The target is a DUF2188 domain-containing protein from Stenotrophomonas.

Target sequence: MVITVKCSAAHWSVLDPATAVAEPFSSGAAAFDAALRRASDHHRRTGQDSTVRVETLGNTVDAVHFSH

Starting nanobody, numbered sequentially along the chain: EVQLLESGGGEVQPGGSLRLSCAASGFTFSTVFMSWYRQAPGKQREWVSVISASGITRYAESVKGRFTISRDNAKNTLYLQMSSLRAEDTAVYYCAKGPEGPKFAEIYWGQGTLVTVKP

Predicted complex (target, then binder):
């Protein structure tokens, strides 16, 4: 499971592949908090690896990995 | 210029404790998430812990219950309190700064501090 925090033109969103819908946020802090919660909850419920990915203009990085 | 300087590493026996510090400068510390990673010899760098700007913390399963991440925004300093250390915790520990926005889309890394847990 990869939860993506996206920042484009000062707009922040969280894309959860389970919903396929980007949830908008007013700040990076709020977006990241939501992504952490979603990835952590998925890992806890399923035991499967979960990742928080951060995407910004031209750059992508895997910032947090929940693994067993 | 972003600078991250880790300190507090050293040698410790199994079951011991260490407190790592990371002095940060060159950015607005209070607005970004901060992380600890580690890299053991011959292995890939792995995530250890994260603390968000709002103070939410998460830990890798292998360190949960033994390590505590914290931050002091007044001192621009990130901490990792390590307890109940094991041989498998031996690694170079890296402080990492998260992205700030579109222009600063990279994770920045310190030079690392070595933690050795002797058998």
């Amino acid at each position: 499971m990869v939860i993506t925090v996206k920042c484009s033109a000062a707009h922040w969103s969280v894309l959860d592949p389970a919903t396929a819908v980007a949830e908008p946020f007013s700040s990076g802090a709020a977006a990241f908090d939501a992504a952490l919660r979603r990835a952590s909850d998925h890992h806890r419920r399923t035991g499967q690896d979960s990742t928080v990915r951060v995407e910004t203009l031209g750059n992508t990085v895997d910032a947090v990995h929940f693994s067993h | 210029e972003v600078q991250l300087l880790e300190s507090g590493g050293g040698e410790v026996q199994p079951g011991g404790s260490l407190r790592l510090s990371c002095a940060a400068s060159g950015f607005t510390f209070s607005t970004v998430f901060m992380s600890w990673y580690r890299q053991a010899p011959g292995k890939q760098r792995e995530w250890v812990s994260v603390i968000s700007a709002s103070g939410i913390t998460r830990y890798a399963e292998s360190v949960k219950g033994r390590f505590t991440i914290s931050r002091d925004n007044a001192k621009n300093t990130l901490y990792l309190q390590m307890s109940s250390l094991r041989a498998e915790d031996t690694a170079v520990y890296y402080c990492a700064k998260g992205p700030e926005g579109p222009k600063f889309a990279e994770i920045y890394w310190g030079q690392g501090t070595l933690v050795t847990v002797k058998p």

Every structure and every verdict on binding here comes from a computed prediction, not a measurement.

## M34D + G101T

In the starting binder, M34 in CDR1 has no lasting contact with the target, and G101 in CDR3 only grazes target C7, W12 and T56. Could M34D + G101T weaken the interaction?

Unlikely; the pair is predicted to strengthen it, and this variant becomes the current lead. Neither new residue keeps a contact with the target. Elsewhere, binder V32 now rests against target W12, G28 and F32, while binder P99 leaves target V54. The benefit may come indirectly, from how the loops settle, and neither swap can be credited alone.

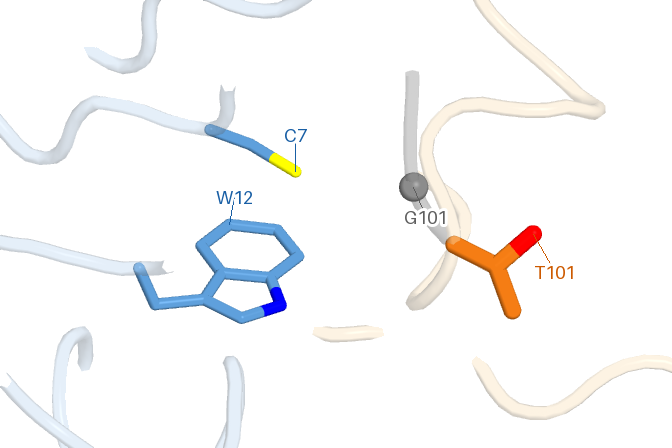
G101T beside target C7 and W12, with the old side chain gray, the new one orange and the target's residues blue. In every panel, a dashed line is a polar contact in that particular model; the discussion ignores those that don't recur across predictions.

## P102G + I107F

In CDR3, binder P102 lies against target C7 and A10, and binder I107 against target N59 and V61. Would P102G + I107F be a gain or a loss for binding?

Neither one, by prediction, so the current lead stays. The glycine merely brushes target A9, while the phenylalanine meets target V54, T56 and V61. The larger ring may make up for the proline's lost packing, although other contacts shift too.

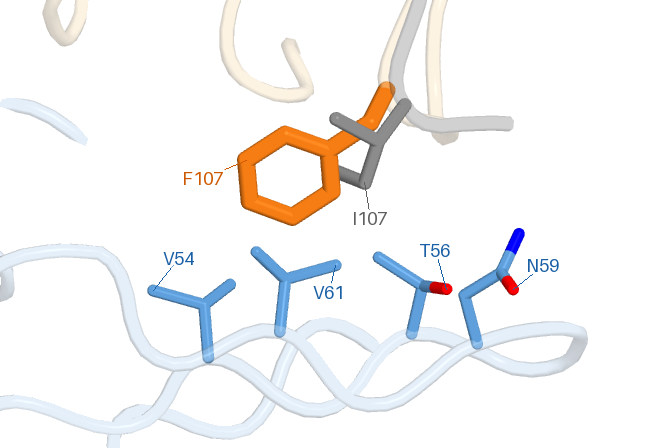
I107F with target V54, T56, N59 and V61.

## R58Y

Binder R58, in CDR2, leans on target L36 and F66. Does R58Y favor binding or disfavor it?

Neither, it seems from the prediction, and the swap is not kept. Tyrosine retains both contacts and adds target S40, but neighboring binder I56 loses target D33 and L36. In this setting, a ring can apparently stand in for arginine's long side chain without a net benefit.

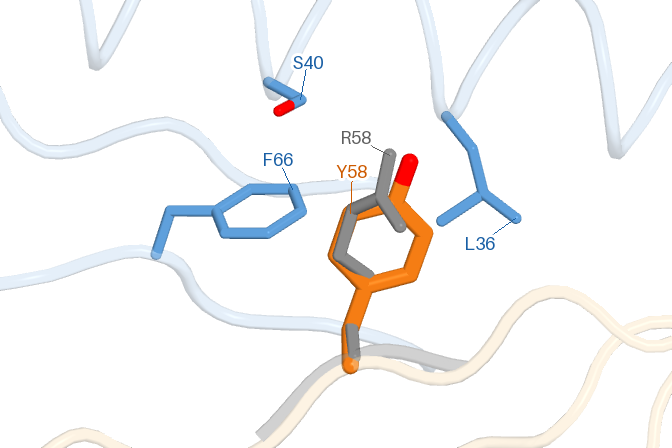
R58Y with target L36, S40 and F66.

## F33Y + R58N

Binder F33, in CDR1, sits on a hydrophobic patch formed by target F32, V54, V61 and A63, while binder R58 touches target L36 and F66. Does F33Y + R58N undermine what the current lead already does well?

Yes, predicted binding is weaker, and the pair is dropped. Y33 keeps the patch apart from target V61, and N58 reaches only target F66. A hydroxyl may be costly among nonpolar neighbors, or the short asparagine may cover too little surface. This variant cannot separate the two.

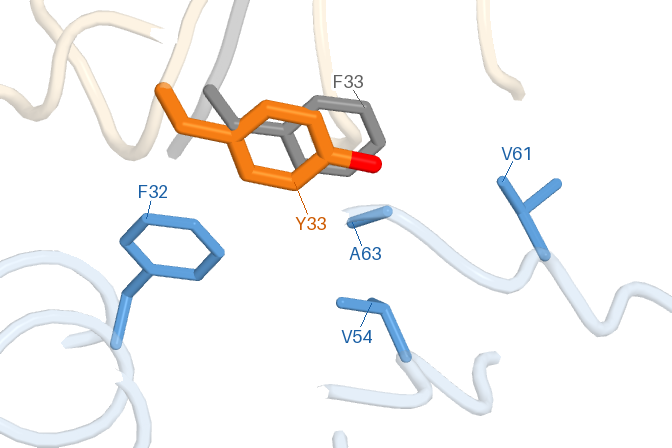
F33Y with target F32, V54, V61 and A63.

## S35T + S52M

Binder S35 in CDR1 just reaches target A63. Binder S52 in CDR2 touches target F32 and hydrogen bonds to target D33, both on a helix. True or false: the S35T + S52M variant and the current lead should bind about equally?

False; the variant is predicted to bind worse and is set aside. T35 remains marginal. M52 contacts target F32 and L36 but makes no hydrogen bond to D33, and binder S54 loses its own bond to that aspartate. Depriving a carboxylate of its hydroxyl partners is a plausible cost, though S35T may contribute.

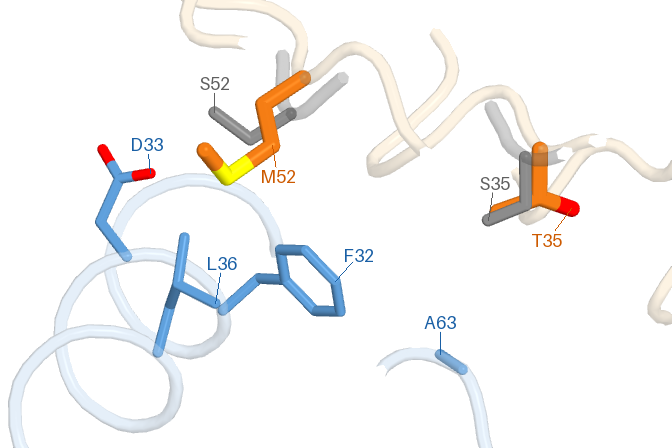
S52M and S35T with target F32, D33, L36 and A63.

## I107V

Binder I107 rests on target N59 and on V61, a strand residue. Does I107V disrupt the association?

No, modelled association is about the same, and the current lead keeps its isoleucine. Valine gives up target N59 but holds V61. Isoleucine, phenylalanine and valine all reach that residue, which suggests some freedom in the size of this hydrophobic side chain.

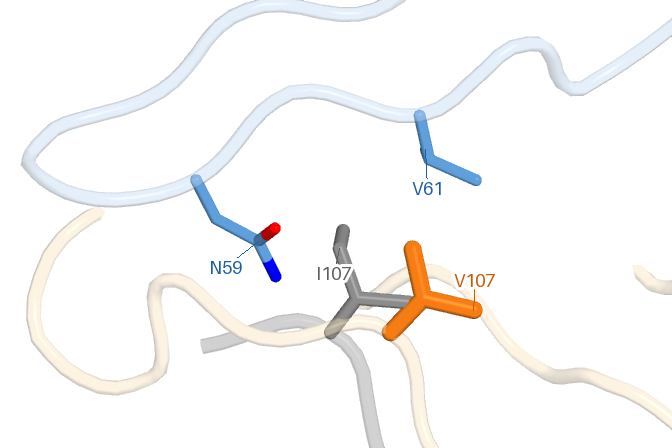
I107V with target N59 and V61.

## A105V

Binder A105, in CDR3, touches target L57 and makes backbone hydrogen bonds to target T56 and N59. Could A105V weaken the interaction?

Unlikely; it is expected to stay similar, and the swap is not carried forward. Valine lies against target W12 and T56 without those hydrogen bonds, and binder P102 leaves target C7. New nonpolar packing may roughly repay what is lost.

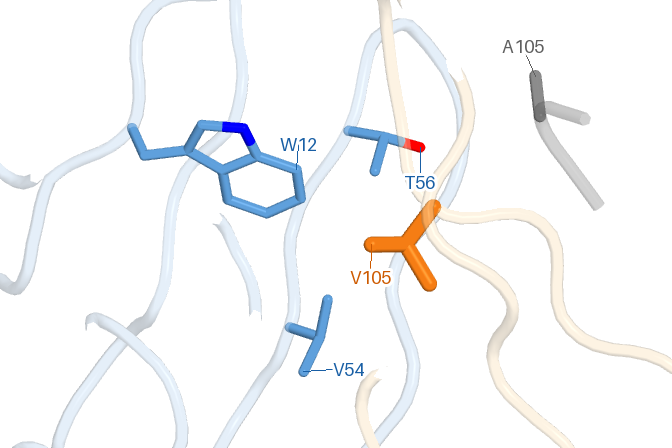
A105V with target W12, V54 and T56, the old binder laid onto the new pose.

## I56L

Binder I56, in CDR2, meets the target helix at D33 and L36. Would I56L be a gain or a loss for binding?

Neither one, as computed, so the current lead stands. Leucine keeps both contacts and also reaches target R37. The two side chains match in size and hydrophobicity and probably do much the same job, so an added contact need not mean a better design.

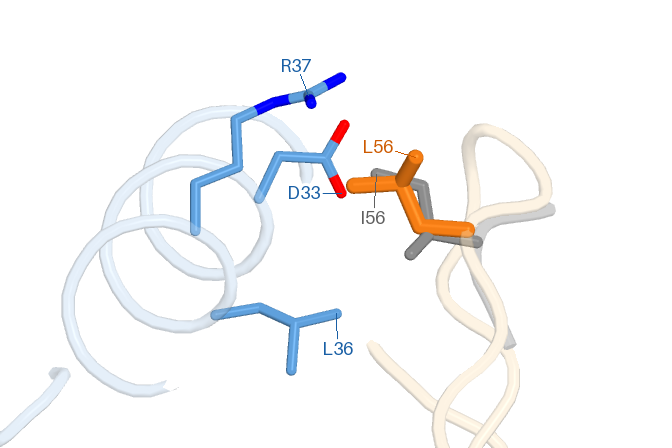
I56L with target D33, L36 and R37.

## F33I + S52H

Binder F33 covers target F32, V54, V61 and A63, and binder S52 touches target F32 while hydrogen bonding to target D33. Does F33I + S52H favor binding or disfavor it?

It strongly disfavors predicted binding, and the pair is dropped. The variant cannot be placed reliably on the target, so there are no new contacts to interpret. Losing the aromatic ring, crowding the serine's site with histidine, or both could be responsible.

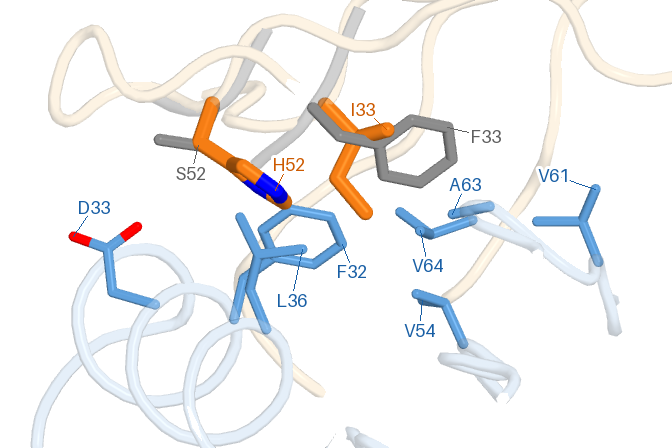
S52H and F33I with target F32, D33, L36, V54, V61, A63 and V64, the variant laid onto the earlier design's pose.

## V50A

Binder V50, in CDR2, presses against target F32 and V64. Does V50A undermine what the current lead already does well?

No, it builds on it: predicted binding improves, and this variant becomes the current lead. Alanine only skims target A63 and V64, but its surroundings change. Binder W47 gains target A63, binder R58 trades target L36 for V64, and binder E100 gains target S27, while some other contacts lapse. A smaller side chain may let its neighbors settle closer to the target strand.

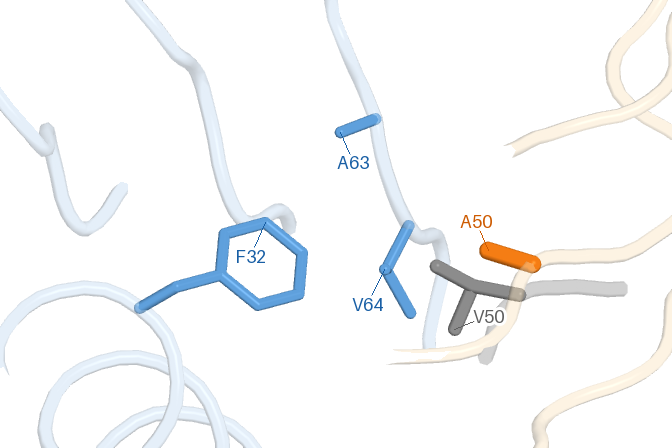
V50A with target F32, A63 and V64.

## R58Y alongside A50

With A50 in the binder, R58 now lies on target V64 and F66. Is it true that the R58Y variant and the current lead should bind about equally?

No, this time the variant is predicted to bind worse, and arginine stays. Tyrosine contacts target L36 and F66 but misses V64. Binder I56 loses target L36, and binder E100 loses target S27 and its hydrogen bond to the target G28 backbone. The swap may undo part of the arrangement that V50A allows, a reminder that a neutral result depends on its background.

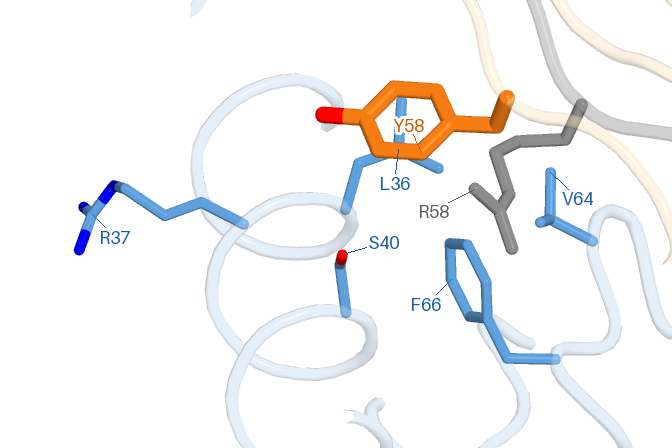
R58Y with target L36, R37, S40, V64 and F66.

## S52T + R58K

Binder S52 still touches target F32 and hydrogen bonds to target D33, and binder R58 rests on target V64 and F66. Does S52T + R58K disrupt the association?

Yes, modelled association suffers, and neither swap is kept. T52 holds target F32 but loses the hydrogen bond despite having a hydroxyl, and K58 exchanges target V64 for L36. Both swaps preserve chemical character, so geometry probably matters at one or both positions.

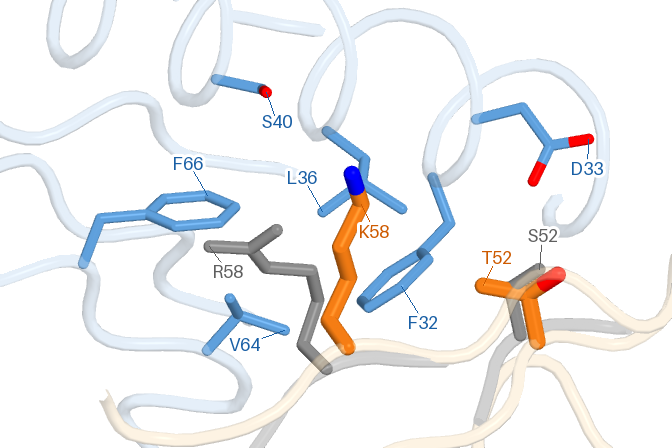
R58K and S52T with target F32, D33, L36, S40, V64 and F66.

## F33K

The ring of binder F33 lies among target F32, V54, V61 and A63. Could F33K weaken the interaction?

Yes, it is predicted to weaken it greatly, and the current lead is unchanged. No dependable bound arrangement emerges. Because this swap comes alone, it points directly to position 33. The likely reason is that lysine removes a broad hydrophobic face and brings a charge to a nonpolar patch.

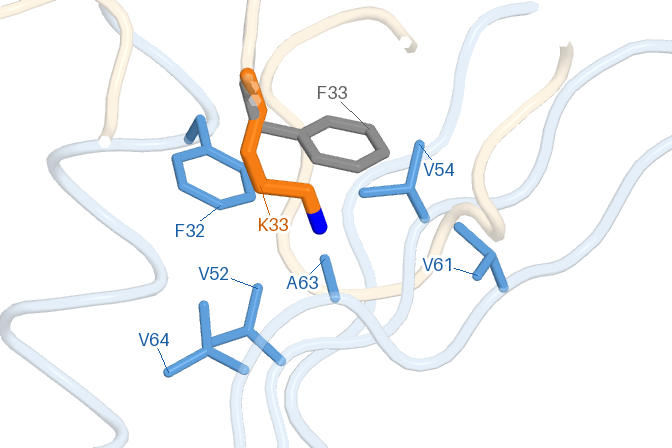
F33K with target F32, V52, V54, V61, A63 and V64, the variant laid onto the earlier design's pose.

## I56L + A105V

Binder I56 now touches target L36, while binder A105 contacts target C7 and T56, with a backbone hydrogen bond to the latter. Would I56L + A105V be a gain or a loss for binding?

A predicted loss, so the pair is set aside. L56 reaches target D33, L36 and R37, and V105 meets target W12, V54 and T56. However, binder V32, W47 and R58 lose target W12, A63 and V64, respectively, so the new packing may displace more useful contacts. Each swap alone is neutral with binder V50 present, and the difference could stem from pairing them or from A50.

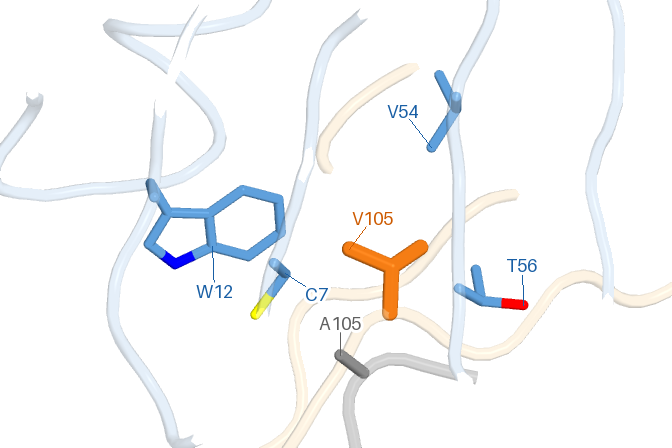
A105V with target C7, W12, V54 and T56.

## G98L

Binder G98, in CDR3, makes no persistent contact with the target. Does G98L favor binding or disfavor it?

It favors it in the prediction, and this variant becomes the current lead. Leucine reaches target W12, whose broad indole ring suits a nonpolar partner. That contact appears to outweigh binder F33 losing target V61 and binder A105 losing its backbone hydrogen bond to target T56.

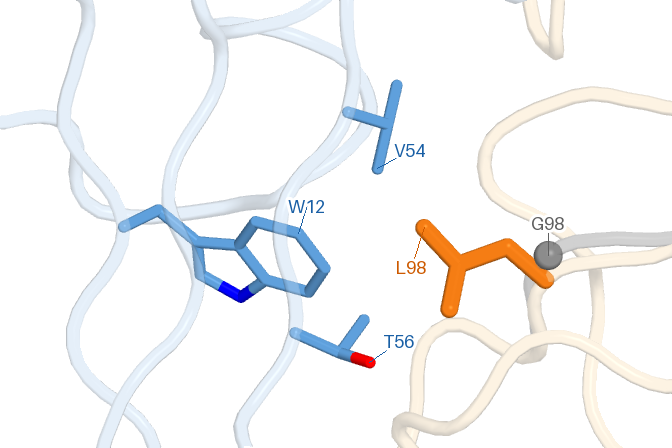
G98L with target W12, V54 and T56.

## S52H + E100N

Binder S52 contacts target F32 and hydrogen bonds to target D33. Binder E100, in CDR3, touches target S27 and hydrogen bonds to the backbone of target G28 and A29. Does S52H + E100N undermine what the current lead already does well?

Yes, predicted binding falls sharply, and the pair is dropped. H52 touches target D33 but hydrogen bonds to the target A29 backbone instead, and N100 keeps only the bond to target G28. Binder S54 also loses its bond to target D33, and binder I56 leaves target L36. Histidine may disturb the serine network, while asparagine removes a negative charge suited to the start of a helix. Their separate effects are unknown.

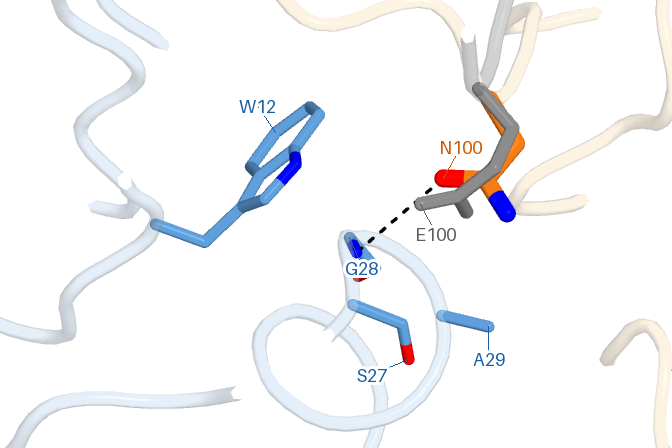
E100N with target W12, S27, G28 and A29.

## What this target wants

The best design overall carries M34D + V50A + G98L + G101T. It is predicted to bind far better than the starting nanobody, with moderate confidence in the modelled interface.

Final sequence: EVQLLESGGGEVQPGGSLRLSCAASGFTFSTVFDSWYRQAPGKQREWVSAISASGITRYAESVKGRFTISRDNAKNTLYLQMSSLRAEDTAVYYCAKLPETPKFAEIYWGQGTLVTVKP

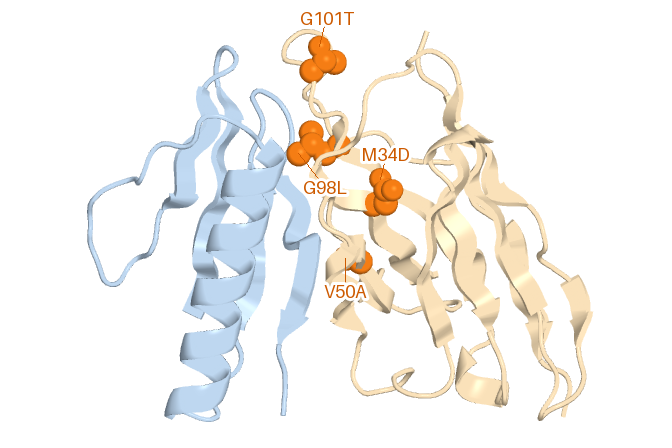
The whole final complex, with the target pale blue, the binder pale orange and the side chains that differ from the start as orange spheres.

The predictions favor a hydrophobic center, with binder F33 on target F32, V54 and A63, and nonpolar binder V32, L98 and A105 around target W12. Along the target strand, framework residues Y37 and W47 supply both packing and hydrogen bonds to the backbone, while binder I107 and W109 cover target V61. A small alanine at binder position 50 is preferred to valine, and in its company arginine does better than tyrosine at position 58, lying on target V64 and F66.

At the target helix, the predictions favor well-placed polar groups: the small hydroxyls of binder S52 and S54 for target D33, and the carboxylate of binder E100 for the backbone of target G28 and A29.

They argue most clearly against lysine at binder position 33. Every variant that replaces binder S52 also fares worse, although each carries a second swap. Swaps at binder positions 56, 58 and 105 call for care, since a change that looks harmless in one design can cost predicted binding in another.